# Side-chain substitutions at a nanobody interface with cyanophycinase

The starting design is a 125-residue nanobody (VHH) directed against a cyanophycinase sequence from the Microgenomates group, possibly a single domain of the enzyme.

Target sequence: MNADIIIGESSGAMIVGEFRPTYQNNKTIVTKGLGILKDTIIEAHYTQRDNHQALRDEMKMSGVEYGIGIDNNTGIIIDTKTYPKKYDVVGSGLVELIKKS

Starting nanobody: QVQLQESGGGLVQAGGSLRLSCAASGHTDSILQYGWFRQAPGKEREFVGAITVRAGITSYADSVKDRFTISRDNAKNTVYLEMNNLKPEDTAVYYCAAANVITRSPDREEYYNYWGQGTQVTVSS

In silico complex, binder last:
Amino acid sequence: MNADIIIGESSGAMIVGEFRPTYQNNKTIVTKGLGILKDTIIEAHYTQRDNHQALRDEMKMSGVEYGIGIDNNTGIIIDTKTYPKKYDVVGSGLVELIKKS
Amino acid sequence: QVQLQESGGGLVQAGGSLRLSCAASGHTDSILQYGWFRQAPGKEREFVGAITVRAGITSYADSVKDRFTISRDNAKNTVYLEMNNLKPEDTAVYYCAAANVITRSPDREEYYNYWGQGTQVTVSS
């Protein structure tokens, strides 16, 4: 899929990355996402469930360059031609983009 | 639709080394993690170690740590188990397994979707 503009909101955005987190028996499992955003894993409920460390752990597990944390009621608008340098945030919360250290 | 084929088993003297290979075929793009397991006669199958495909993160059972090394060649869809300083207790059928997920509990067999037929390793004293 070669989309120029991608819109993802809250937990619905998680499948857009190359990998996505899921839970099974209170443990994080990483599976393949749609791969629209290469080298990326996306975590939702970022502030609301304090998923800051979880996102970093998921980045380590998957080996991706970028992580995106998205708050409830918040979306991200991405032009795949300029990602990760540019993106827009819509809604009431925060989006944090993290690069692998 | 993934097939796994182990090779490299055989008879080796205690203290020796052996390298097992596991070649994956079919829908290999779906594989995110490999595991090695073993089963000695009369015992339940036990975890040996695992490796994540992309990040190359390895984990090992305590009984083999520092003696066994897992590596992978993603271009060949092949994972290896290098076994050094072998002991009679390492005698078992060794199984390669592949998962469509990455898990922090790689010792749990239920996460692995595909299994090889196994290869015999016999360590004589």
């Amino acid at each position: 899929m070669n989309a120029d503009i991608i819109i993802g909101e809250s937990s619905g955005a998680m499948i857009v990355g190359e990998f996505r987190p899921t839970y099974q028996n209170n443990k994080t499992i990483v599976t393949k996402g749609l791969g629209i955003l290469k080298d990326t894993i996306i975590e939702a409920h970022y502030t609301q469930r304090d998923n800051h460390q979880a996102l970093r752990d998921e980045m380590k597990m998957s080996g991706v360059e970028y992580g995106i944390g998205i708050d409830n009621n918040t979306g991200i608008i991405i032009d795949t031609k300029t990602y990760p340098k540019k993106y827009d945030v819509v809604g009431s919360g925060l989006v944090e983009l993290i690069k692998k250290s | 639709q993934v097939q796994l084929q182990e090779s490299g088993g055989g008879l080796v003297q205690a203290g020796g080394s052996l390298r097992l290979s596991c070649a994956a075929s079919g829908h290999t793009d779906s594989i995110l993690q490999y595991g090695w397991f073993r089963q000695a006669p009369g015992k339940e199958r036990e975890f040996v170690g695992a490796i994540t495909v992309r990040a190359g993160i390895t984990s090992y059972a305590d009984s083999v740590k520092d003696r066994f090394t897992i590596s992978r060649d993603n271009a060949k869809n092949t994972v290896y188990l290098e076994m050094n300083n072998l002991k009679p207790e390492d005698t078992a059928v060794y199984y390669c397994a592949a998962a469509n997920v990455i898990t922090r509990s790689p010792d749990r067999e239920e996460y692995y979707n595909y299994w090889g037929q196994g290869t015999q390793v016999t360590v004589s004293s």

Residues are numbered sequentially along each chain, without an antibody numbering scheme. All structures and binding changes described here are computational predictions, not measurements.

The nanobody sits against the target's strands and a neighbouring helix. In CDR1, Asp29 forms a backbone hydrogen bond with target Lys32, while Leu32 rests on target Phe19, Thr31 and Lys32. In CDR2, Arg54 forms salt bridges with target Glu18 and Asp39 and lies against Phe19.

In CDR3, Val101 covers target Ile29 and Thr31, and Tyr111 also meets Ile29. Binder Ile102 pairs its backbone with target Val30 and packs against Val30 and Met61. Binder Arg104 touches Met61 and forms a salt bridge with target Asp57. Target Lys27 hydrogen-bonds to binder Ser105 and lies near the like charge of binder Arg108.

Each variant is built on, and compared with, the best design so far, called the template.

## 1. Arg54Gln

Within the binder, Arg54Gln decreases the predicted affinity for the target. Glutamine is polar but neutral, so it cannot replace arginine's salt bridges with target Glu18 and Asp39. The variant has no reliable pose, but the lost charge is a plausible cause.

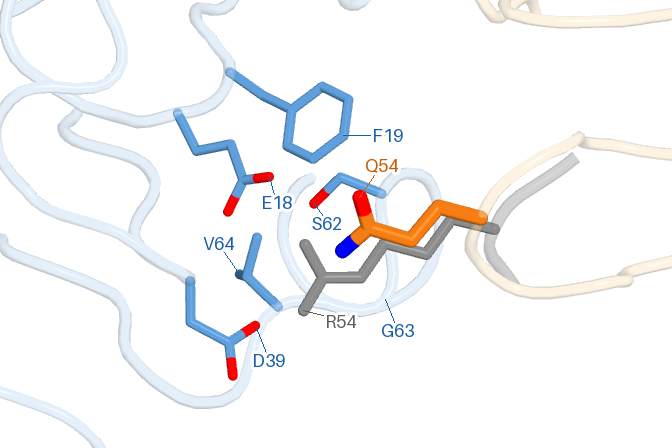
Arg54Gln near target Glu18, Phe19 and Asp39, with the old side chain in gray, the new one in orange and target residues in blue. Here and below, any dashes link polar atoms that lie close in one sampled model; the text follows the consensus of the predictions, so the two can differ.

## 2. Asp29Asn, Leu32Phe and Ser105Asn

These substitutions are likely, relative to the template, to be detrimental to binding. Phenylalanine brings a rigid ring where leucine fits against target Phe19, Thr31 and Lys32, and asparagine enlarges the serine that bonds to target Lys27. Binder position 29 also loses its charge. With the complex poorly defined, no single change can be blamed.

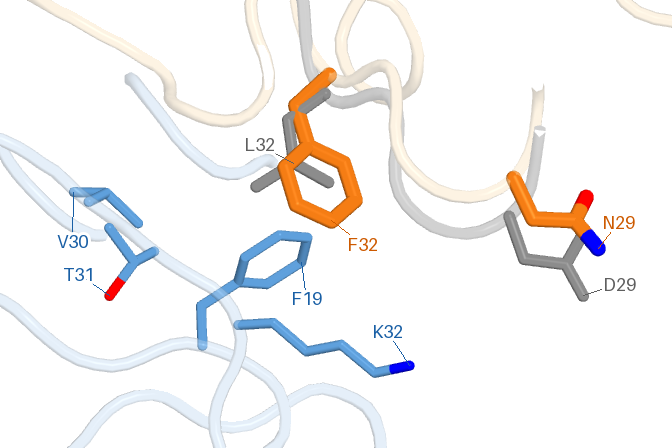
Leu32Phe and Asp29Asn beside target Phe19, Thr31 and Lys32.

## 3. Asp29Thr, Arg54Val and Thr103Asp

Relative to the template, this combination makes the modelled interaction weaker. Valine is too short and nonpolar to engage target Glu18 and Asp39. Binder position 29 loses a charge, and position 103, which only grazes target Met61, gains one. The pose is uncertain, though the missing salt bridges may again contribute.

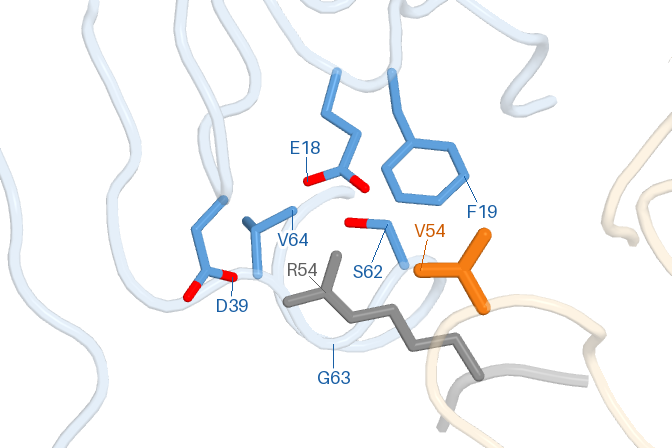
Arg54Val near target Glu18, Phe19 and Asp39.

## 4. Ile102Val

Predicted affinity after Ile102Val stands below that of the template. Valine keeps the branching of isoleucine but is one carbon shorter, and could in principle still pair its backbone with target Val30. No dependable pose emerges, but the loss from so small a change suggests that close packing against Val30 and Met61 matters.

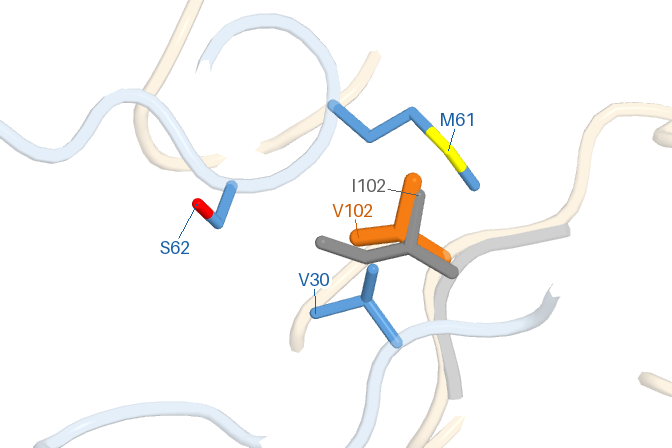
Ile102Val beside target Val30, Met61 and Ser62.

## 5. Leu32Met, Ala55His and Ile57Glu

Together, these changes decrease the binder's computed affinity. Methionine replaces the branched leucine on target Phe19 with a more flexible chain. Binder Ala55 and Ile57 only skim the helix around target Lys60 and Met61, where they are replaced by a ring and an acid. The model cannot settle on a placement, leaving the cause open.

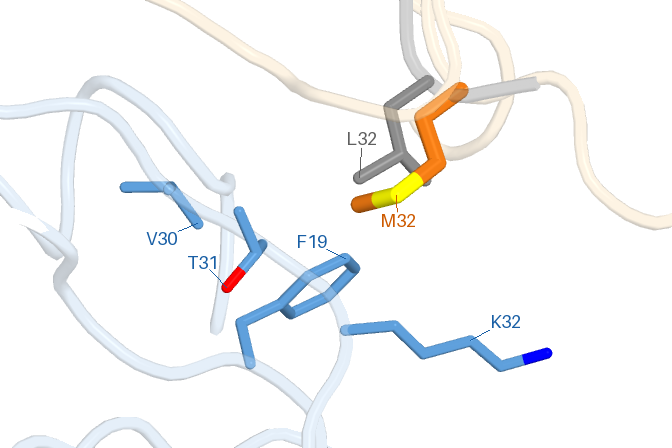
Leu32Met against target Phe19, Thr31 and Lys32.

## 6. Thr103Trp

Thr103Trp is expected to be detrimental to binding relative to the template. Threonine makes only glancing contact with target Met61, so little direct interaction is given up. The large indole may crowd the interface or disturb CDR3, although the prediction is too uncertain to show either.

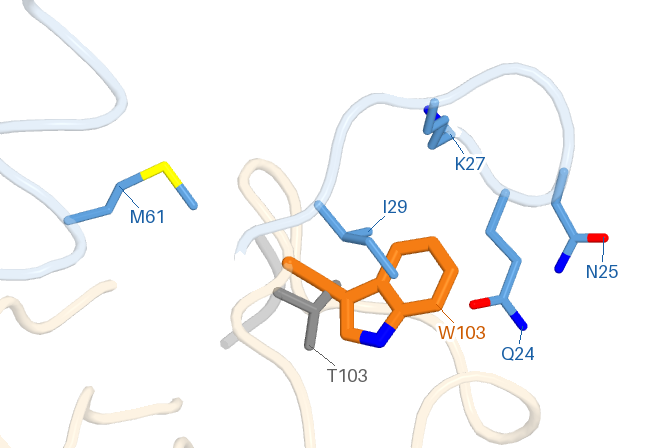
Thr103Trp near target Gln24, Lys27, Ile29 and Met61.

## 7. Arg54Ile and Ile102Asp

This pair makes the predicted interaction weaker than the template's. Isoleucine puts a hydrocarbon opposite target Glu18 and Asp39, while aspartate puts a charge against the nonpolar Val30 and Met61. Either mismatch could account for the result, and the variant is not placed with confidence.

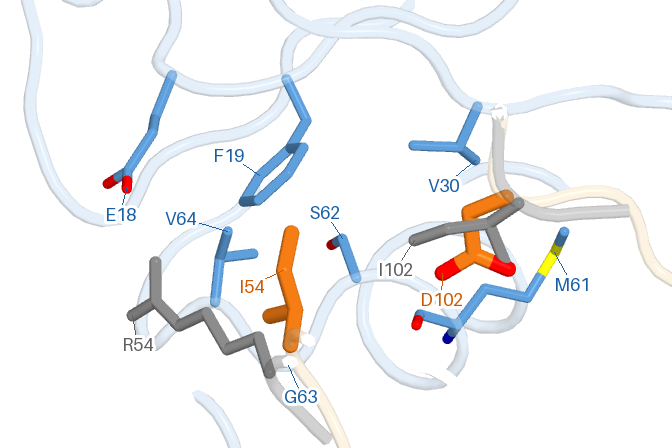
Arg54Ile and Ile102Asp laid onto the earlier design's pose, near target Glu18, Phe19, Val30 and Met61.

## 8. Arg54Tyr and Arg108His

Modelled affinity after these substitutions stands below that of the template. Histidine, being mostly neutral, should ease the repulsion from target Lys27, but tyrosine gives up the salt bridges with Glu18 and Asp39. Any relief appears insufficient, though the ill-defined complex does not reveal the separate effects.

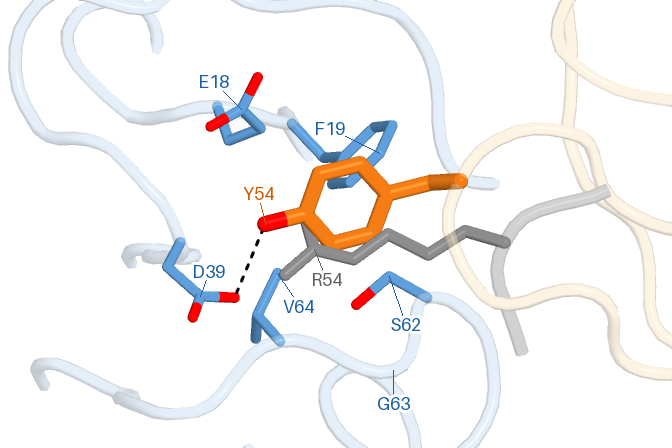
Arg54Tyr near target Glu18, Phe19 and Asp39.

## 9. Asp29Glu and Ile102His

Within the binder, these changes decrease the expected affinity. Glutamate retains the charge at position 29, whose bond to target Lys32 involves the backbone. Histidine is the more drastic change, bringing a polar ring to target Val30 and Met61. It is the likelier cause, but there is no trustworthy pose to confirm this.

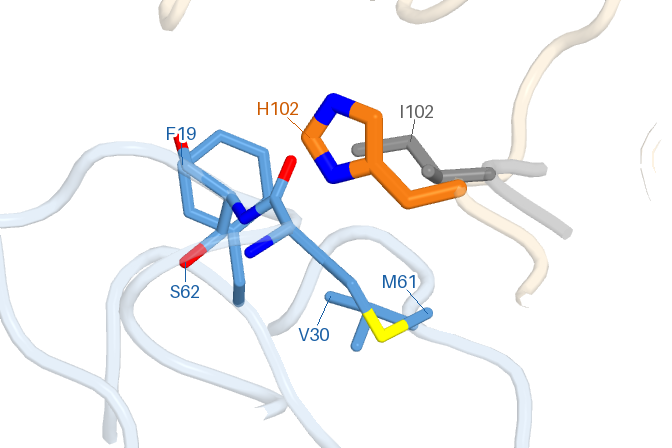
Ile102His beside target Phe19, Val30 and Met61.

## 10. Arg54Ala, Ala55Ser and Tyr111Leu

Relative to the template, this set is likely to hinder binding. Alanine removes both the charge and the reach of binder Arg54, serine adds a hydroxyl near the target helix, and leucine replaces the ring resting on target Ile29. The new contacts cannot be assigned, but the result agrees with the earlier neutral replacements of Arg54.

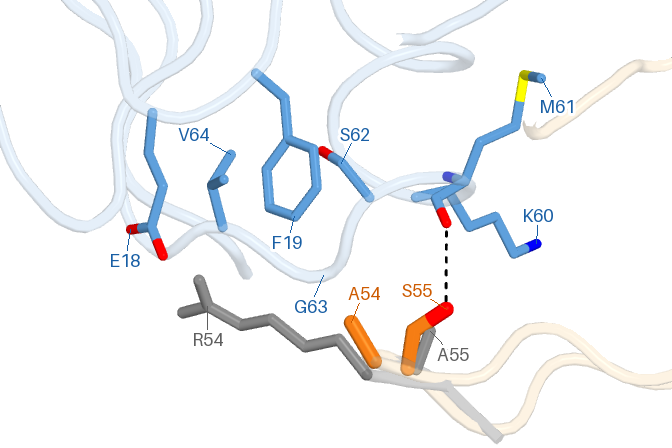
Arg54Ala and Ala55Ser near target Glu18, Phe19 and the stretch from Lys60 to Val64.

## 11. Arg54Tyr, Ser105Asp and Tyr111His

These substitutions make the computed interaction weaker. Aspartate could in principle attract target Lys27, but binder position 54 again loses its charge, and histidine offers target Ile29 a smaller, more polar ring. The binding geometry is unresolved. None of the variants so far is carried forward, so the starting design remains the template.

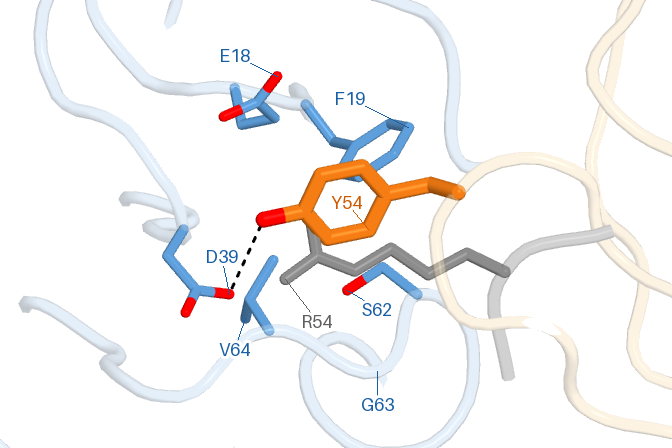
Arg54Tyr with target Glu18, Phe19, Asp39 and Ser62.

## 12. Thr52Met

Predicted affinity after Thr52Met stands above that of the template. Threonine in CDR2 hardly reaches target Met61, whereas the longer methionine packs against it. Binder Ile57 also comes to rest on target Lys60. A flexible, nonpolar side chain appears to fill spare room beside the helix and seat the loop more closely. This variant becomes the template.

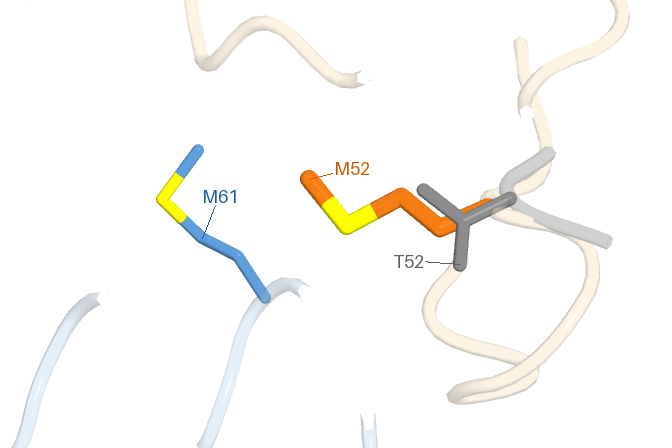
Thr52Met beside target Met61.

## 13. Met52Trp and Ile102Leu

Together, these changes sharply decrease the predicted affinity. Both original residues pack on target Met61. Tryptophan is much bulkier than methionine, and leucine moves the branch point of the side chain that also meets target Val30. No convincing pose is found, but the result suggests that shape matters here as well as hydrophobicity. The template is kept.

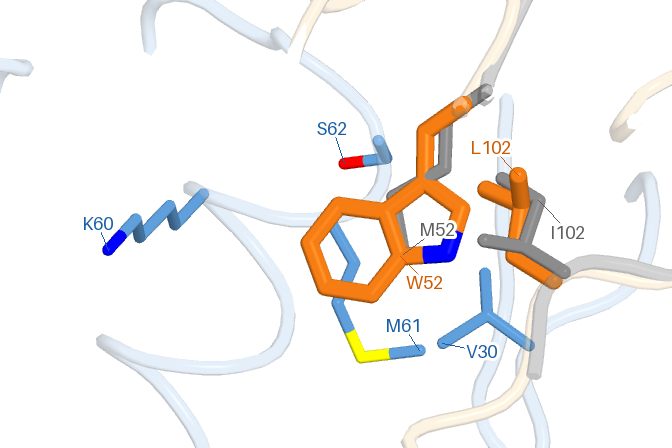
Ile102Leu and Met52Trp around target Val30, Lys60 and Met61.

## 14. Asp29Gln, Thr103Phe and Tyr111Asp

This combination is likely to be strongly detrimental to binding. Aspartate replaces aromatic packing on target Ile29 with a charge, and phenylalanine adds bulk where threonine just brushes Ile29 and Met61, recalling Thr103Trp. Binder position 29 also becomes neutral. The contributions cannot be separated in so uncertain a complex, and the variant is discarded.

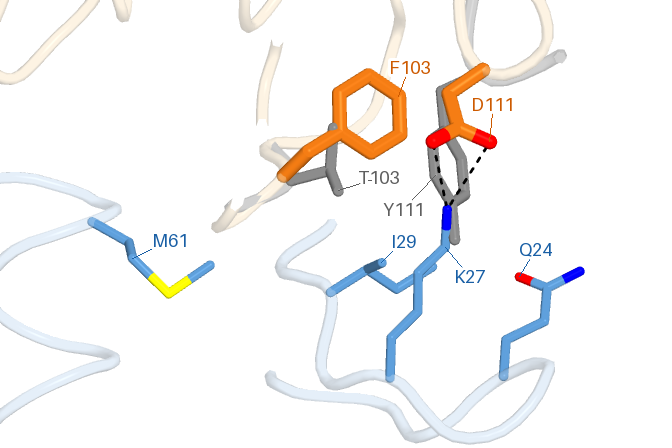
Tyr111Asp and Thr103Phe near target Lys27, Ile29 and Met61.

## 15. Asp29Glu

Relative to the template, Asp29Glu makes the modelled interaction neither appreciably stronger nor weaker. The backbone hydrogen bond with target Lys32 persists, as is reasonable for a contact that depends little on side-chain length. This points further to Ile102His as the problem in variant 9, although the template differed there. Asp29 is retained.

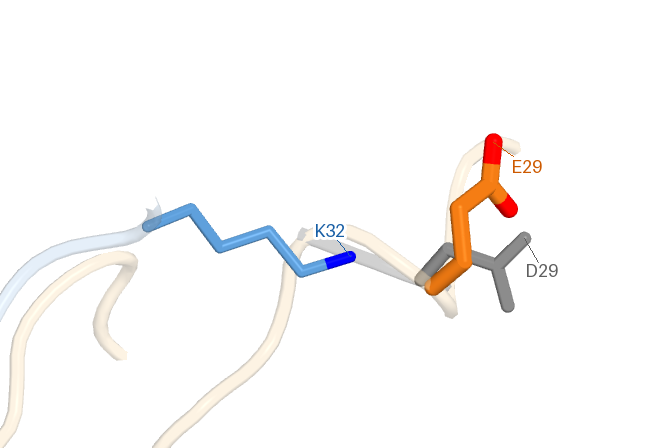
Asp29Glu beside target Lys32.

## 16. Asn100Leu, Arg104Glu and Ser105Glu

Computed affinity after these substitutions stands above that of the template. Binder Glu104 gives up arginine's salt bridge with target Asp57, but hydrogen-bonds to the backbone of Thr28 and packs on Thr28 and Met61. Binder Glu105 lies against target Lys27, replacing serine's hydrogen bond. Position 100 has no consistent target contact before or after.

A more acidic loop may suit the surroundings of Lys27, although no salt bridge to it appears. No substitution is isolated, and all three enter the template.

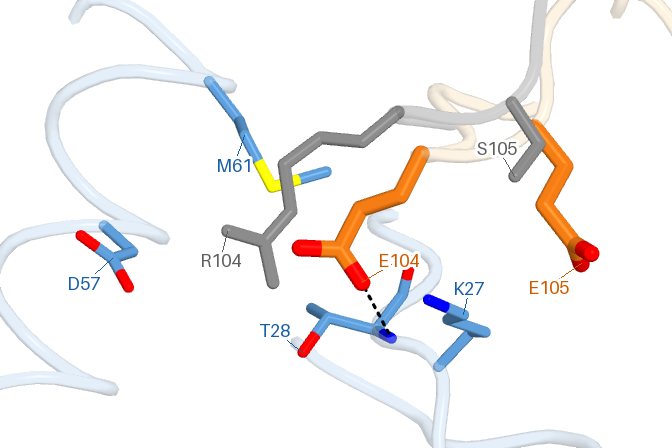
Arg104Glu and Ser105Glu near target Lys27, Thr28, Asp57 and Met61.

## 17. Leu32Lys and Ile57Pro

Within the binder, this pair greatly decreases the expected affinity. Lysine brings a positive charge to the spot where leucine packs on target Phe19, Thr31 and the already positive Lys32. Proline replaces the isoleucine resting on target Lys60 and constrains the CDR2 backbone. Either could be disruptive, and the pose is unreliable. The template is unchanged.

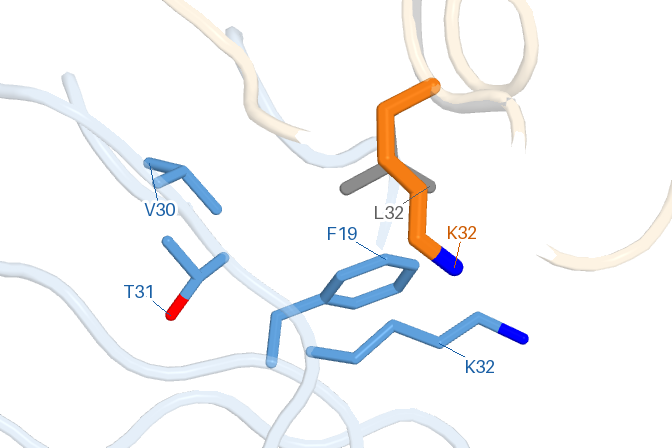
Leu32Lys laid onto the earlier design's pose, beside target Phe19, Thr31 and Lys32.

## 18. Arg54Lys and Leu100Asn

Relative to the template, these substitutions are likely to benefit binding. Lysine keeps the salt bridge with target Asp39 and loses the one with Glu18. It preserves the packing that arginine has in this template on Ser62 and Gly63, and adds Phe19 and Val64. The restored binder Asn100 lightly touches target Val30 and Thr31, where leucine had no stable contact.

Unlike the earlier replacements of Arg54, lysine remains positive, and its slimmer tip may fit better. The gain nevertheless belongs to the pair, and both are carried forward.

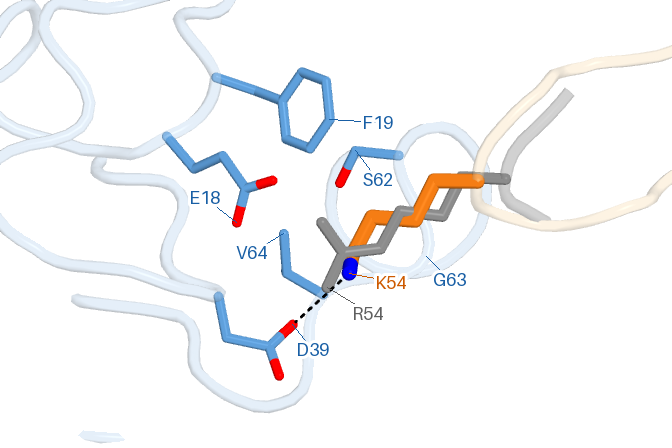
Arg54Lys among target Glu18, Phe19, Asp39, Ser62, Gly63 and Val64.

## What the predictions favor

Variant 18 is the best design overall, differing from the start by Thr52Met, Arg54Lys, Arg104Glu and Ser105Glu. It is predicted to bind far better than the starting nanobody, with moderate confidence in the modelled interface.

Final nanobody: QVQLQESGGGLVQAGGSLRLSCAASGHTDSILQYGWFRQAPGKEREFVGAIMVKAGITSYADSVKDRFTISRDNAKNTVYLEMNNLKPEDTAVYYCAAANVITEEPDREEYYNYWGQGTQVTVSS

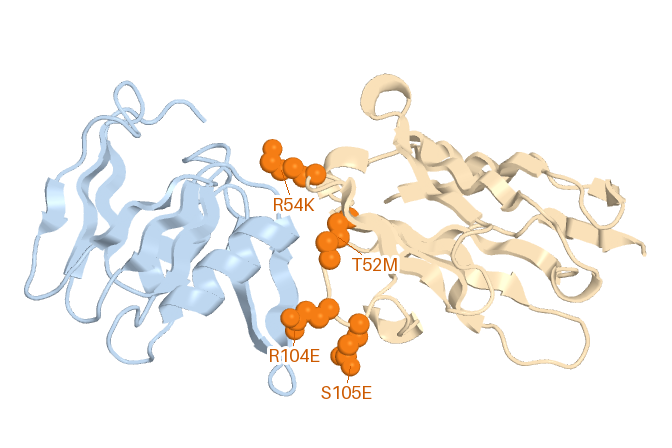
The whole final complex, with the target in pale blue, the binder in pale orange and the side chains that differ from the start as orange spheres.

The predictions favor a long, positive side chain at binder position 54, reaching target Asp39 while packing near Phe19. They also favor closely fitted nonpolar residues around target Met61: methionine at binder position 52, and isoleucine at 102, which also pairs its backbone with target Val30. Binder Leu32, Ile57, Val101 and Tyr111 supply the remaining packing, although none is tested alone and Val101 is never varied. Glutamates at binder positions 104 and 105 are favored as a pair beside target Thr28 and Lys27, and position 29 accepts either aspartate or glutamate.

The predictions argue against neutral residues at binder position 54, shortening or otherwise replacing Ile102, and large aromatic rings at 103. More tentatively, since the evidence comes from combined substitutions, they disfavor tryptophan at 52, proline at 57, and charges at the packing positions 32 and 111.